The target is a CYTH domain-containing protein from Candidatus Parvarchaeota.

Target sequence: MTKEIELKILEVDPKEVRRNLNRIGAKLIGKYNFKRLVFNVLNTKGRHLWLRLRTDGKDTTLTLKDNKGKDLLSTDELEVSVSDFKIAAKILSAAFKNILYEENKREEYTLGKAHITIDFLPFLKPYVEIEAGSPDKVLSIFKKLKIKGKPFGNAPASEVYKLYGMDYKKVAGRNYEKLKRLLYT

Starting minibinder: MEKFTEEELKIAIENMKSILPILAIFFEKIILEGDDTENIKEMEKALASAFKYYIKLEKEYKEKKEEEQ

Folding the sequences together gives this model.
């Protein structure tokens, strides 16, 4: 189990971000087109546990996420590699209900041990995530980056959609036919 | 169960061997942290369903191997 310390900066200009990442010496290590399935195992008051199956077409991972409430460091995760996204998706869909399918793009940079990403999700302006080993390191990188944007904290993507008046379940629900083709072809 | 080829069954079984331990860790975690009884029951159902599916995959794979003789 690991804990993530990260900051989202909303409504960024990707060209500005790329330029400034280069200026501070960050190294581009990948560009990804993700397909992901989220399986809500538990959705109870005060605790949210879910599984995420995600692939970039080359590697596939299964991640367990556990959020126990208002502890800022309470998002625990455990991740394993699996050998095939479509087969794993079929297996997990047999065991779980409440499946959400989504696609997004990501550009990933490193700066030392820190990771900075530019994320492109449907119906959202691009946002940046800064992940590092401490809050001080996250804030230091944000100050060095000098980009325009709206710091939003460490809320999940569903809260970003909510900020703009959208329901994440409905947004992901538009992919129902893609989900059916994934599971049944 | 969907129509898996013999090779797909091998991959499915391999994936389940990675998936089942994560589900068991999940179940253990919610028990040790004293979660609500209803949540524990829902996780029991999910784990049992996944394990039953794994057993079906192993049985089908064994049957396909026997048909090759």
């Amino acid at each position: 189990m690991t804990k993530e310390i990260e900051l989202k900066i909303l409504e960024v200009d990707p060209k500005e971000v790329r330029r400034n990442l280069n200026r501070i010496g960050a190294k581009l290590i990948g560009k990804y087109n993700f397909k992901r399935l989220v399986f809500n195992v538990l959705n109870t008051k005060g605790r949210h546990l879910w599984l995420r199956l995600r692939t970039d077409g080359k590697d596939t991972t299964l991640t367990l996420k556990d959020n126990k409430g208002k502890d800022l460091l309470s998002t625990d995760e455990l991740e394993v590699s699996v050998s095939d996204f479509k087969i794993a998706a079929k297996i997990l869909s047999a065991a779980f209900k409440n499946i959400l399918y989504e696609e997004n793009k990501r550009e990933e940079y490193t700066l030392g041990k820190a990771h900075i990403t530019i994320d492109f999700l449907p119906f959202l302006k691009p946002y940046v995530e800064i992940e590092a080993g401490s809050p001080d390191k996250v804030l230091s990188i944000f100050k060095k980056l000098k980009i325009k944007g709206k710091p939003f904290g460490n809320a999940p993507a569903s809260e970003v959609y909510k900020l703009y008046g959208m329901d994440y379940k409905k947004v992901a629900g538009r992919n129902y036919e893609k989900l059916k083709r994934l599971l049944y072809t | 169960m969907e129509k898996f080829t013999e090779e797909e069954l091998k991959i499915a079984i391999e994936n389940m061997k990675s998936i089942l331990p994560i589900l068991a860790i999940f179940f253990e975690k919610i028990i040790l942290e004293g979660d609500d009884t209803e949540n524990i029951k829902e996780m029991e159902k999910a784990l049992a369903s996944a394990f039953k599916y794994y057993i079906k995959l192993e049985k089908e794979y064994k049957e396909k191997k026997e048909e090759e003789q």

All structures and binding effects described here were predicted by computation, not measured.

The first trial changed the binder from N to V at position 15 and A to M at position 46, and was predicted to be neutral. V15 traded hydrogen bonds with target S83 and D84 for nonpolar contact with A88 and I91, while M46 reached target V41. The starting design remained the template, the best design so far, on which each trial was built.

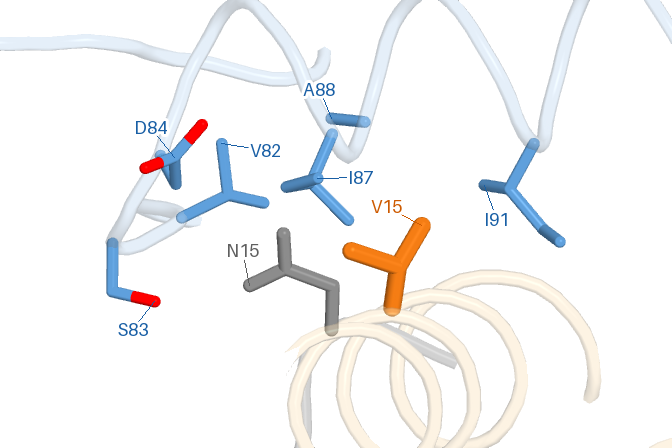
N to V at position 15, with the old side chain gray, the new one orange, and target residues including S83, A88 and I91 blue. Dashes in these pictures mark polar contacts in a single prediction; the text goes by what most predictions agree on, which may be fewer bonds.

Trial 2 paired N to V at position 15 with S to N at position 49. Computed binding went up, and this became the template. On the first helix, V15 nestled against target V82, I87, A88 and I91, a nonpolar patch suited to valine. On the second, N49 touched target A95, replacing a hydrogen bond to the A94 backbone. Neither mutation was tested alone.

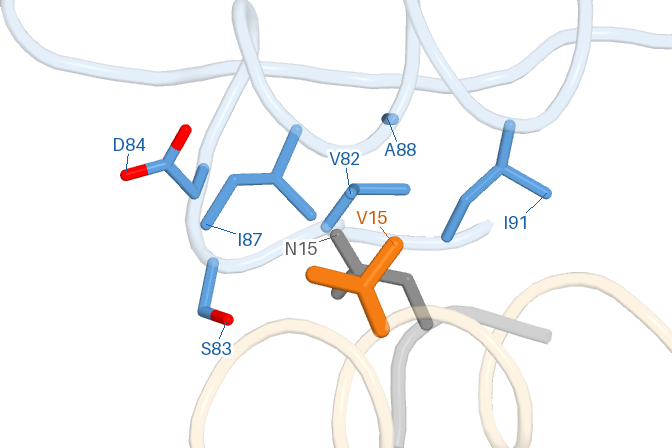
N to V at position 15, beside target V82, I87, A88 and I91.

Trial 3, A to I at position 12 and I to L at position 25, scored below the template. I12 gained contact with target I87 and L25 with target M1, but binder E2 lost its salt bridge to K90, and binder I22 left T63 and L64. The new packing may have come at the expense of existing contacts.

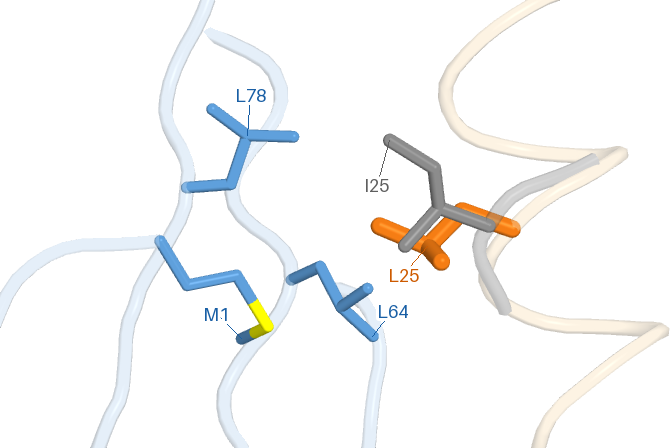
I to L at position 25, near target M1, L64 and L78.

In trial 4, N to Q at position 39 and L to A at position 47 were together predicted to be beneficial, and both were kept. Q39 only grazed the target, and position 47 had no lasting contact before or after. Binder F27 newly met target F96, but the mutated residues' own contacts do not explain the gain.

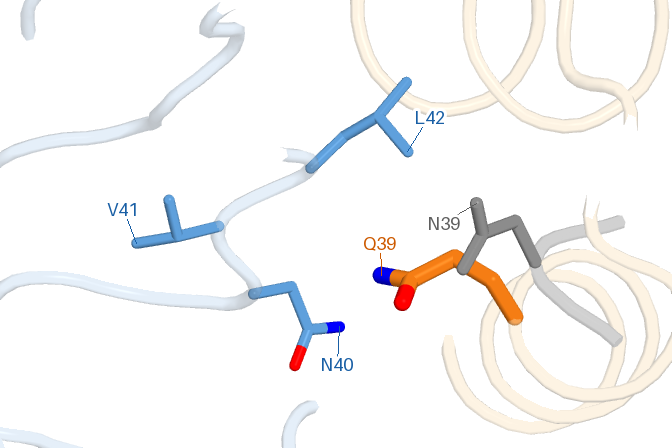
N to Q at position 39, near target N40, V41 and L42.

Trial 5 combined V to F at position 15, Q to N at position 39, N to S at position 49 and E to K at position 66. Computed binding went down sharply. F15 reached beyond valine's partners to target L92, which binder I19 stopped touching, so the ring may have crowded its neighbour. S49 gained a hydrogen bond to the target A95 backbone, and binder K66 stayed off the interface.

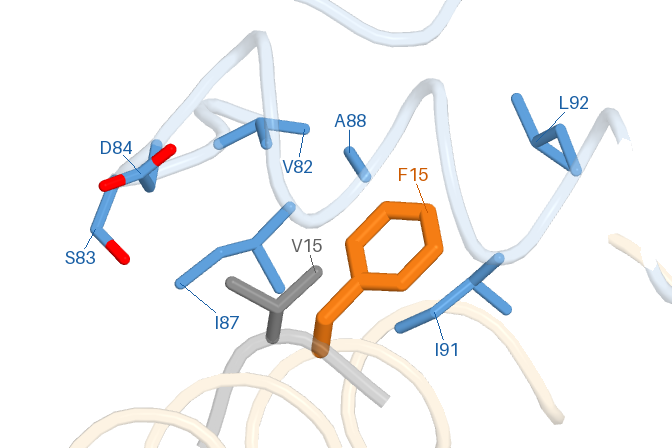
V to F at position 15, among target V82, A88, I91 and L92.

Trial 6 made V to F at position 15, Q to N at position 39, A to L at position 47 and N to S at position 49, and scored far below the template. F15 extended to target L62 and L92, and the binder shifted, its I22 and I19 losing those respective partners. This again suggests excess bulk at position 15, though both trials also shared the reversions at 39 and 49.

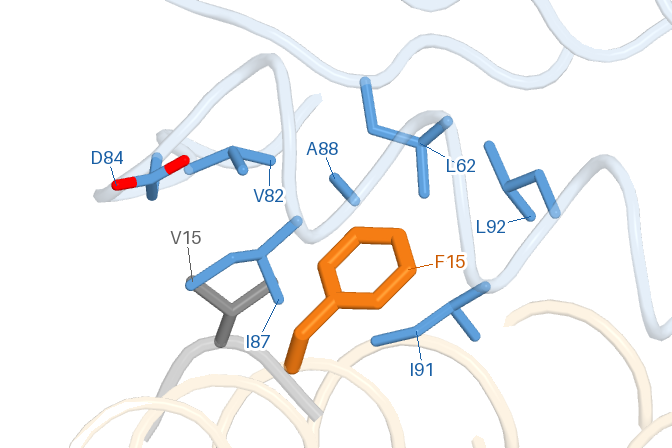
V to F at position 15, with target L62, V82, I91 and L92.

Trial 7, A to D at position 50 with Y to W at position 53, was predicted to be harmful. W53 kept tyrosine's contact with target I91 but lost A94. D50 placed a charge beside nonpolar target A95 without gaining a salt bridge, which was probably unfavorable too.

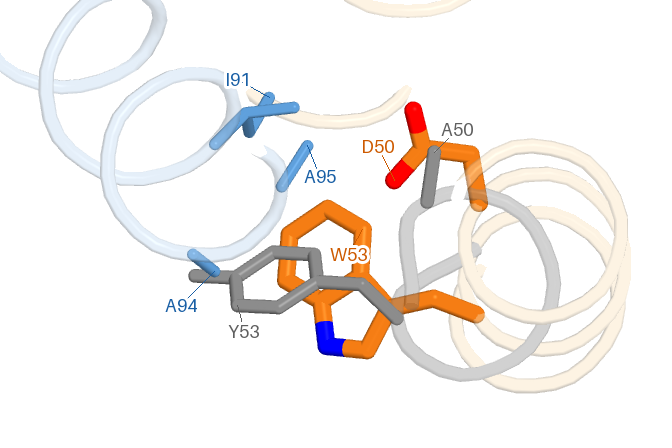
Y to W at position 53 and A to D at position 50, by target I91, A94 and A95.

Trial 8 introduced E to M at position 2, A to Q at position 12, E to D at position 33 and Y to F at position 53. Computed binding fell a long way. M2 gave up the salt bridge to target K90, F53 lost target A94, and polar Q12 lay against nonpolar target I87. The shorter D33 still paired with target R47.

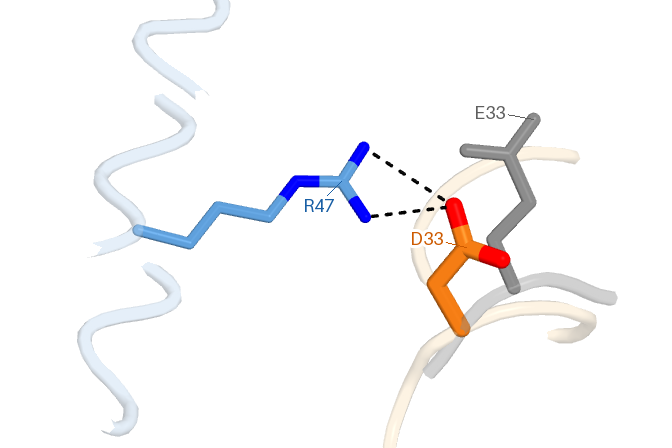
E to D at position 33, next to target R47.

With E to L at position 2 and K to E at position 29, trial 9 scored below the template. L2 touched target K90 but could not pair with its charge. E29 swapped a salt bridge with target D66 for one with R47, while binder E33 lost its own bridge to R47, as though the two acids competed.

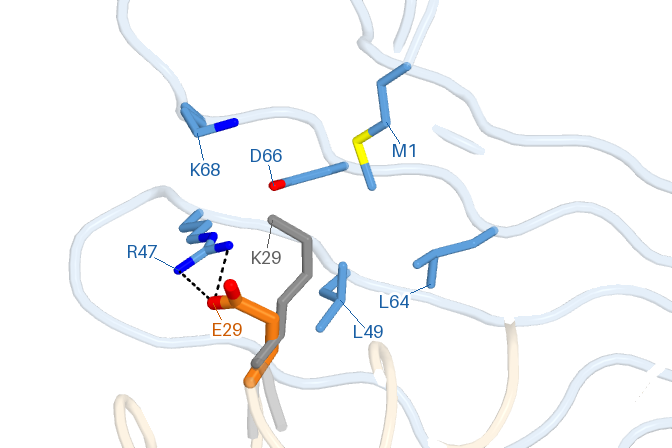
K to E at position 29, amid target R47, L49, D66 and K68.

Trial 10 brought S to L at position 18, P to L at position 21, Q to N at position 39 and K to A at position 52. The set was predicted to be helpful and became the template. The binder shifted, with N39 resting on target L42 and hydrogen bonding to T44. Binder E2, M16 and I19 picked up target Y184, A95 and L51, respectively.

L18 only skimmed the target, and L21 and A52 made no lasting contact. Replacing a proline within the first helix may have let it settle differently, but no variant isolated that effect.

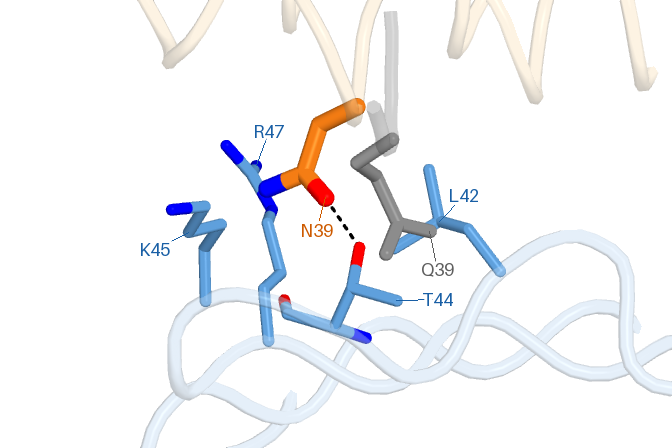
Q to N at position 39, near target L42 and T44, with the old binder overlaid on the new pose.

Trial 11, F to L at position 26 and E to D at position 38, was predicted to be strongly deleterious. The F26 ring had spanned target M1, L49, L64, D66, E77 and L78, of which leucine kept only L49 and L64. D38 lost target T44 and the salt bridge to K45. Both replacements conserved the chemistry but apparently lacked the reach.

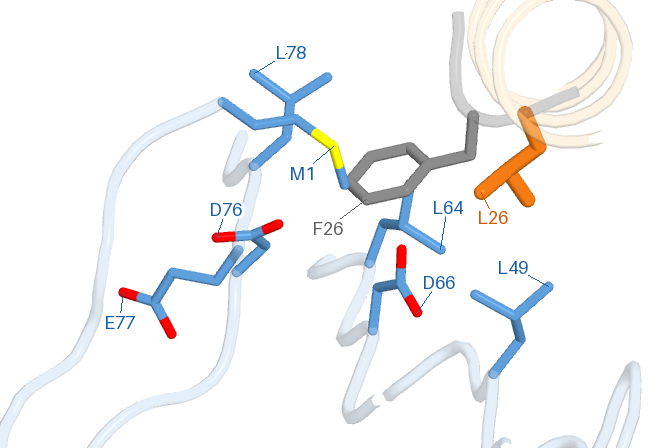
F to L at position 26, facing target M1, L49, L64 and L78.

Trial 12 tried E to F at position 2, K to R at position 29, D to W at position 35 and N to Y at position 39, and computed binding dropped steeply. All three aromatics touched the target, but F2 lost the hydrogen bond to target Y184, W35 the salt bridge to R47, and Y39 the hydrogen bond to T44. R29 bridged to target D76 but no longer D66. Bulk seemed a poor substitute for polar pairing.

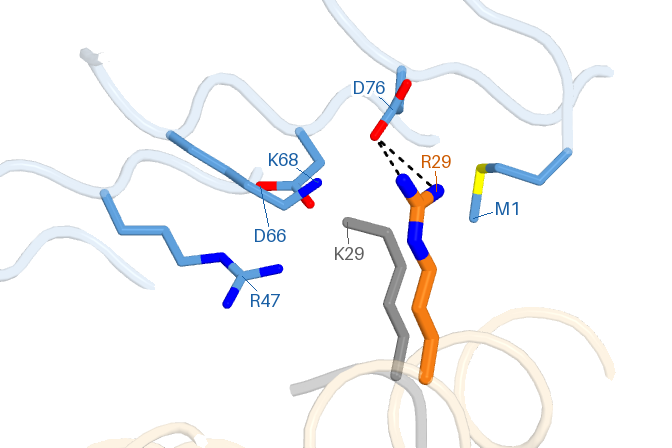
K to R at position 29, near target D66, K68 and D76.

Trial 13 made A to I at position 12, F to Y at position 26, N to T at position 49 and Y to H at position 53. It scored far below the template. A12 and Y53 had both leaned on target I91, and F26 on the target's strands. The variant could not be placed reliably, leaving no new contacts to interpret.

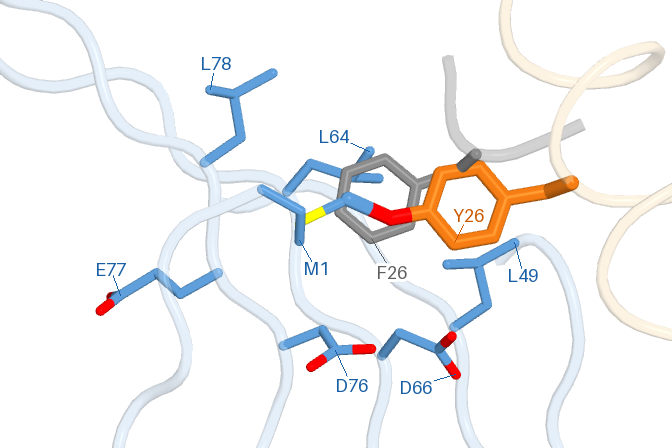
F to Y at position 26, with target L49, L64, D66 and L78.

In trial 14, F to L at position 4, I to M at position 22, D to S at position 36 and Y to V at position 53 sent computed binding down. M22 added contacts with target T63 and L78. However, L4 lost target K90, S36 lost K45, and V53 lost I91 and A94, which probably outweighed that gain.

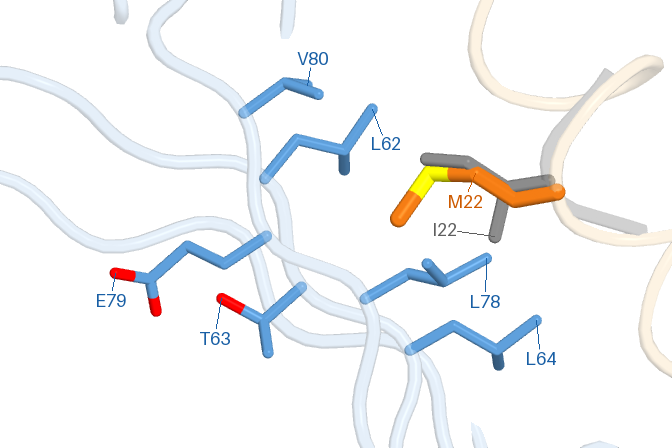
I to M at position 22, against target L62, T63, L64 and L78.

Trial 15, F to T at position 26 and D to T at position 36, was predicted to be deleterious. T26 retained target M1, L49 and L64 but not D66, E77 or L78, and T36 let go of target K45. As with leucine, a smaller residue at 26 covered less of the strands.

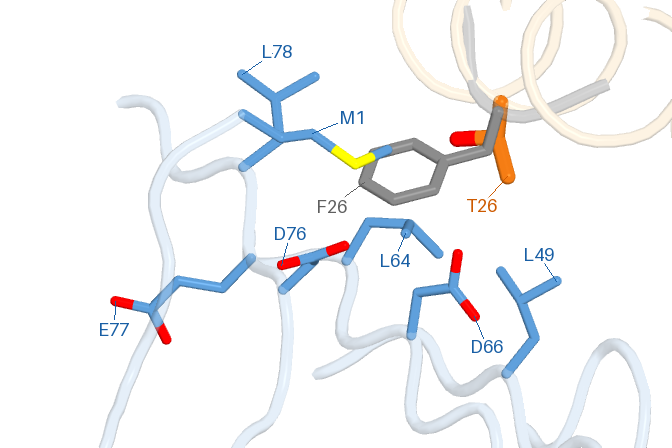
F to T at position 26, beside target M1, L49, L64 and E77.

Trial 16 combined K to N at position 29, E to Q at position 33, N to W at position 39 and E to F at position 42, and was predicted to be very harmful. No trustworthy binding arrangement emerged. Removing the charges that paired K29 with target D66 and D76, and E33 with target R47 and K68, is one plausible cause.

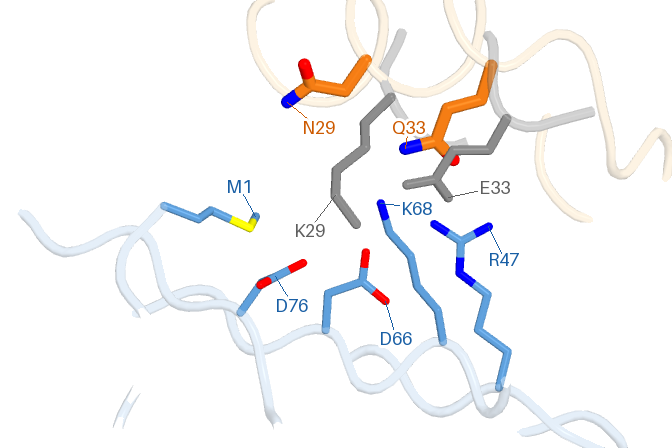
K to N at position 29 and E to Q at position 33, near target R47, D66, K68 and D76.

Trial 17, A to V at position 12 and D to W at position 36, scored far below the template. A12 had sat against target I91 and D36 against target K45. Either site may lack room for more bulk, but the modelled complex was too uncertain to tell.

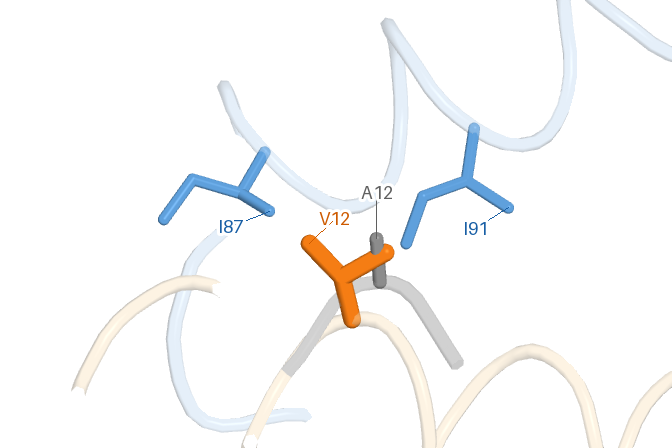
A to V at position 12, by target I87 and I91.

After I to T at position 19 and E to V at position 33 in trial 18, computed binding went down. T19 kept target F96 and exchanged L51 for L92, putting a hydroxyl in nonpolar surroundings. V33 could not form the salt bridges to target R47 and K68.

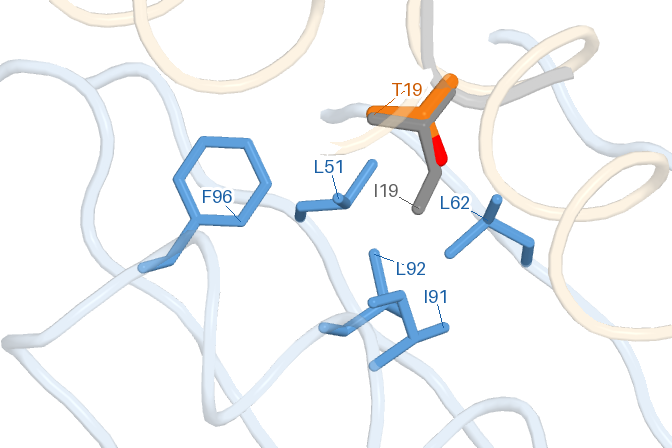
I to T at position 19, among target L51, L92 and F96.

The best design came from trial 10 and scored far above the start in predicted binding. It carried V15, L18, L21, A47, N49 and A52, with position 39 back at its original N.

Final sequence: MEKFTEEELKIAIEVMKLILLILAIFFEKIILEGDDTENIKEMEKAAANAFAYYIKLEKEYKEKKEEEQ

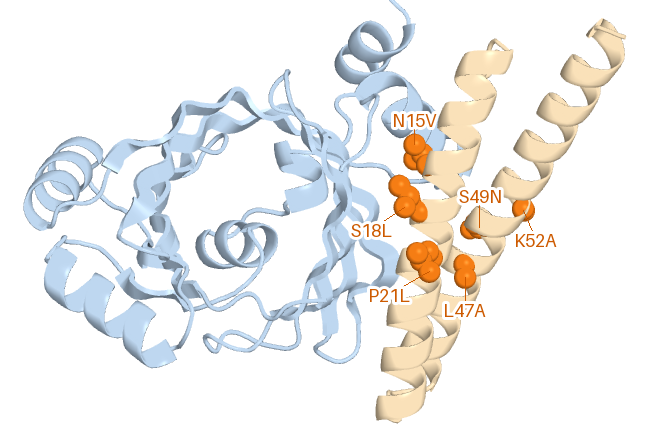
The final complex, with the target pale blue, the binder pale orange and side chains that differ from the start as orange spheres.

Against this target, the predictions favor a nonpolar centre with closely matched side chain sizes. On the binder, that means small A12 and V15, plus M16 and Y53, against the target helix around I91. It also means I19 against target L51 and F96, I22 against L62 and L64, and the broad F26 ring across the strands bearing L49, L64 and L78.

Around that centre they favor specific polar partners: binder K29 for target D66 and D76, acidic E33, D35 and E38 for the target's basic K45, R47 and K68 patch, N39 for target T44, and E2 near target K90 and Y184. A first helix without P21 may also help. Since mutations always came in groups, the cautions are inferences, but the predictions argue against enlarging position 12, putting F at 15, shrinking F26, replacing Y53, or giving up the surrounding salt bridges and hydrogen bonds for bulk.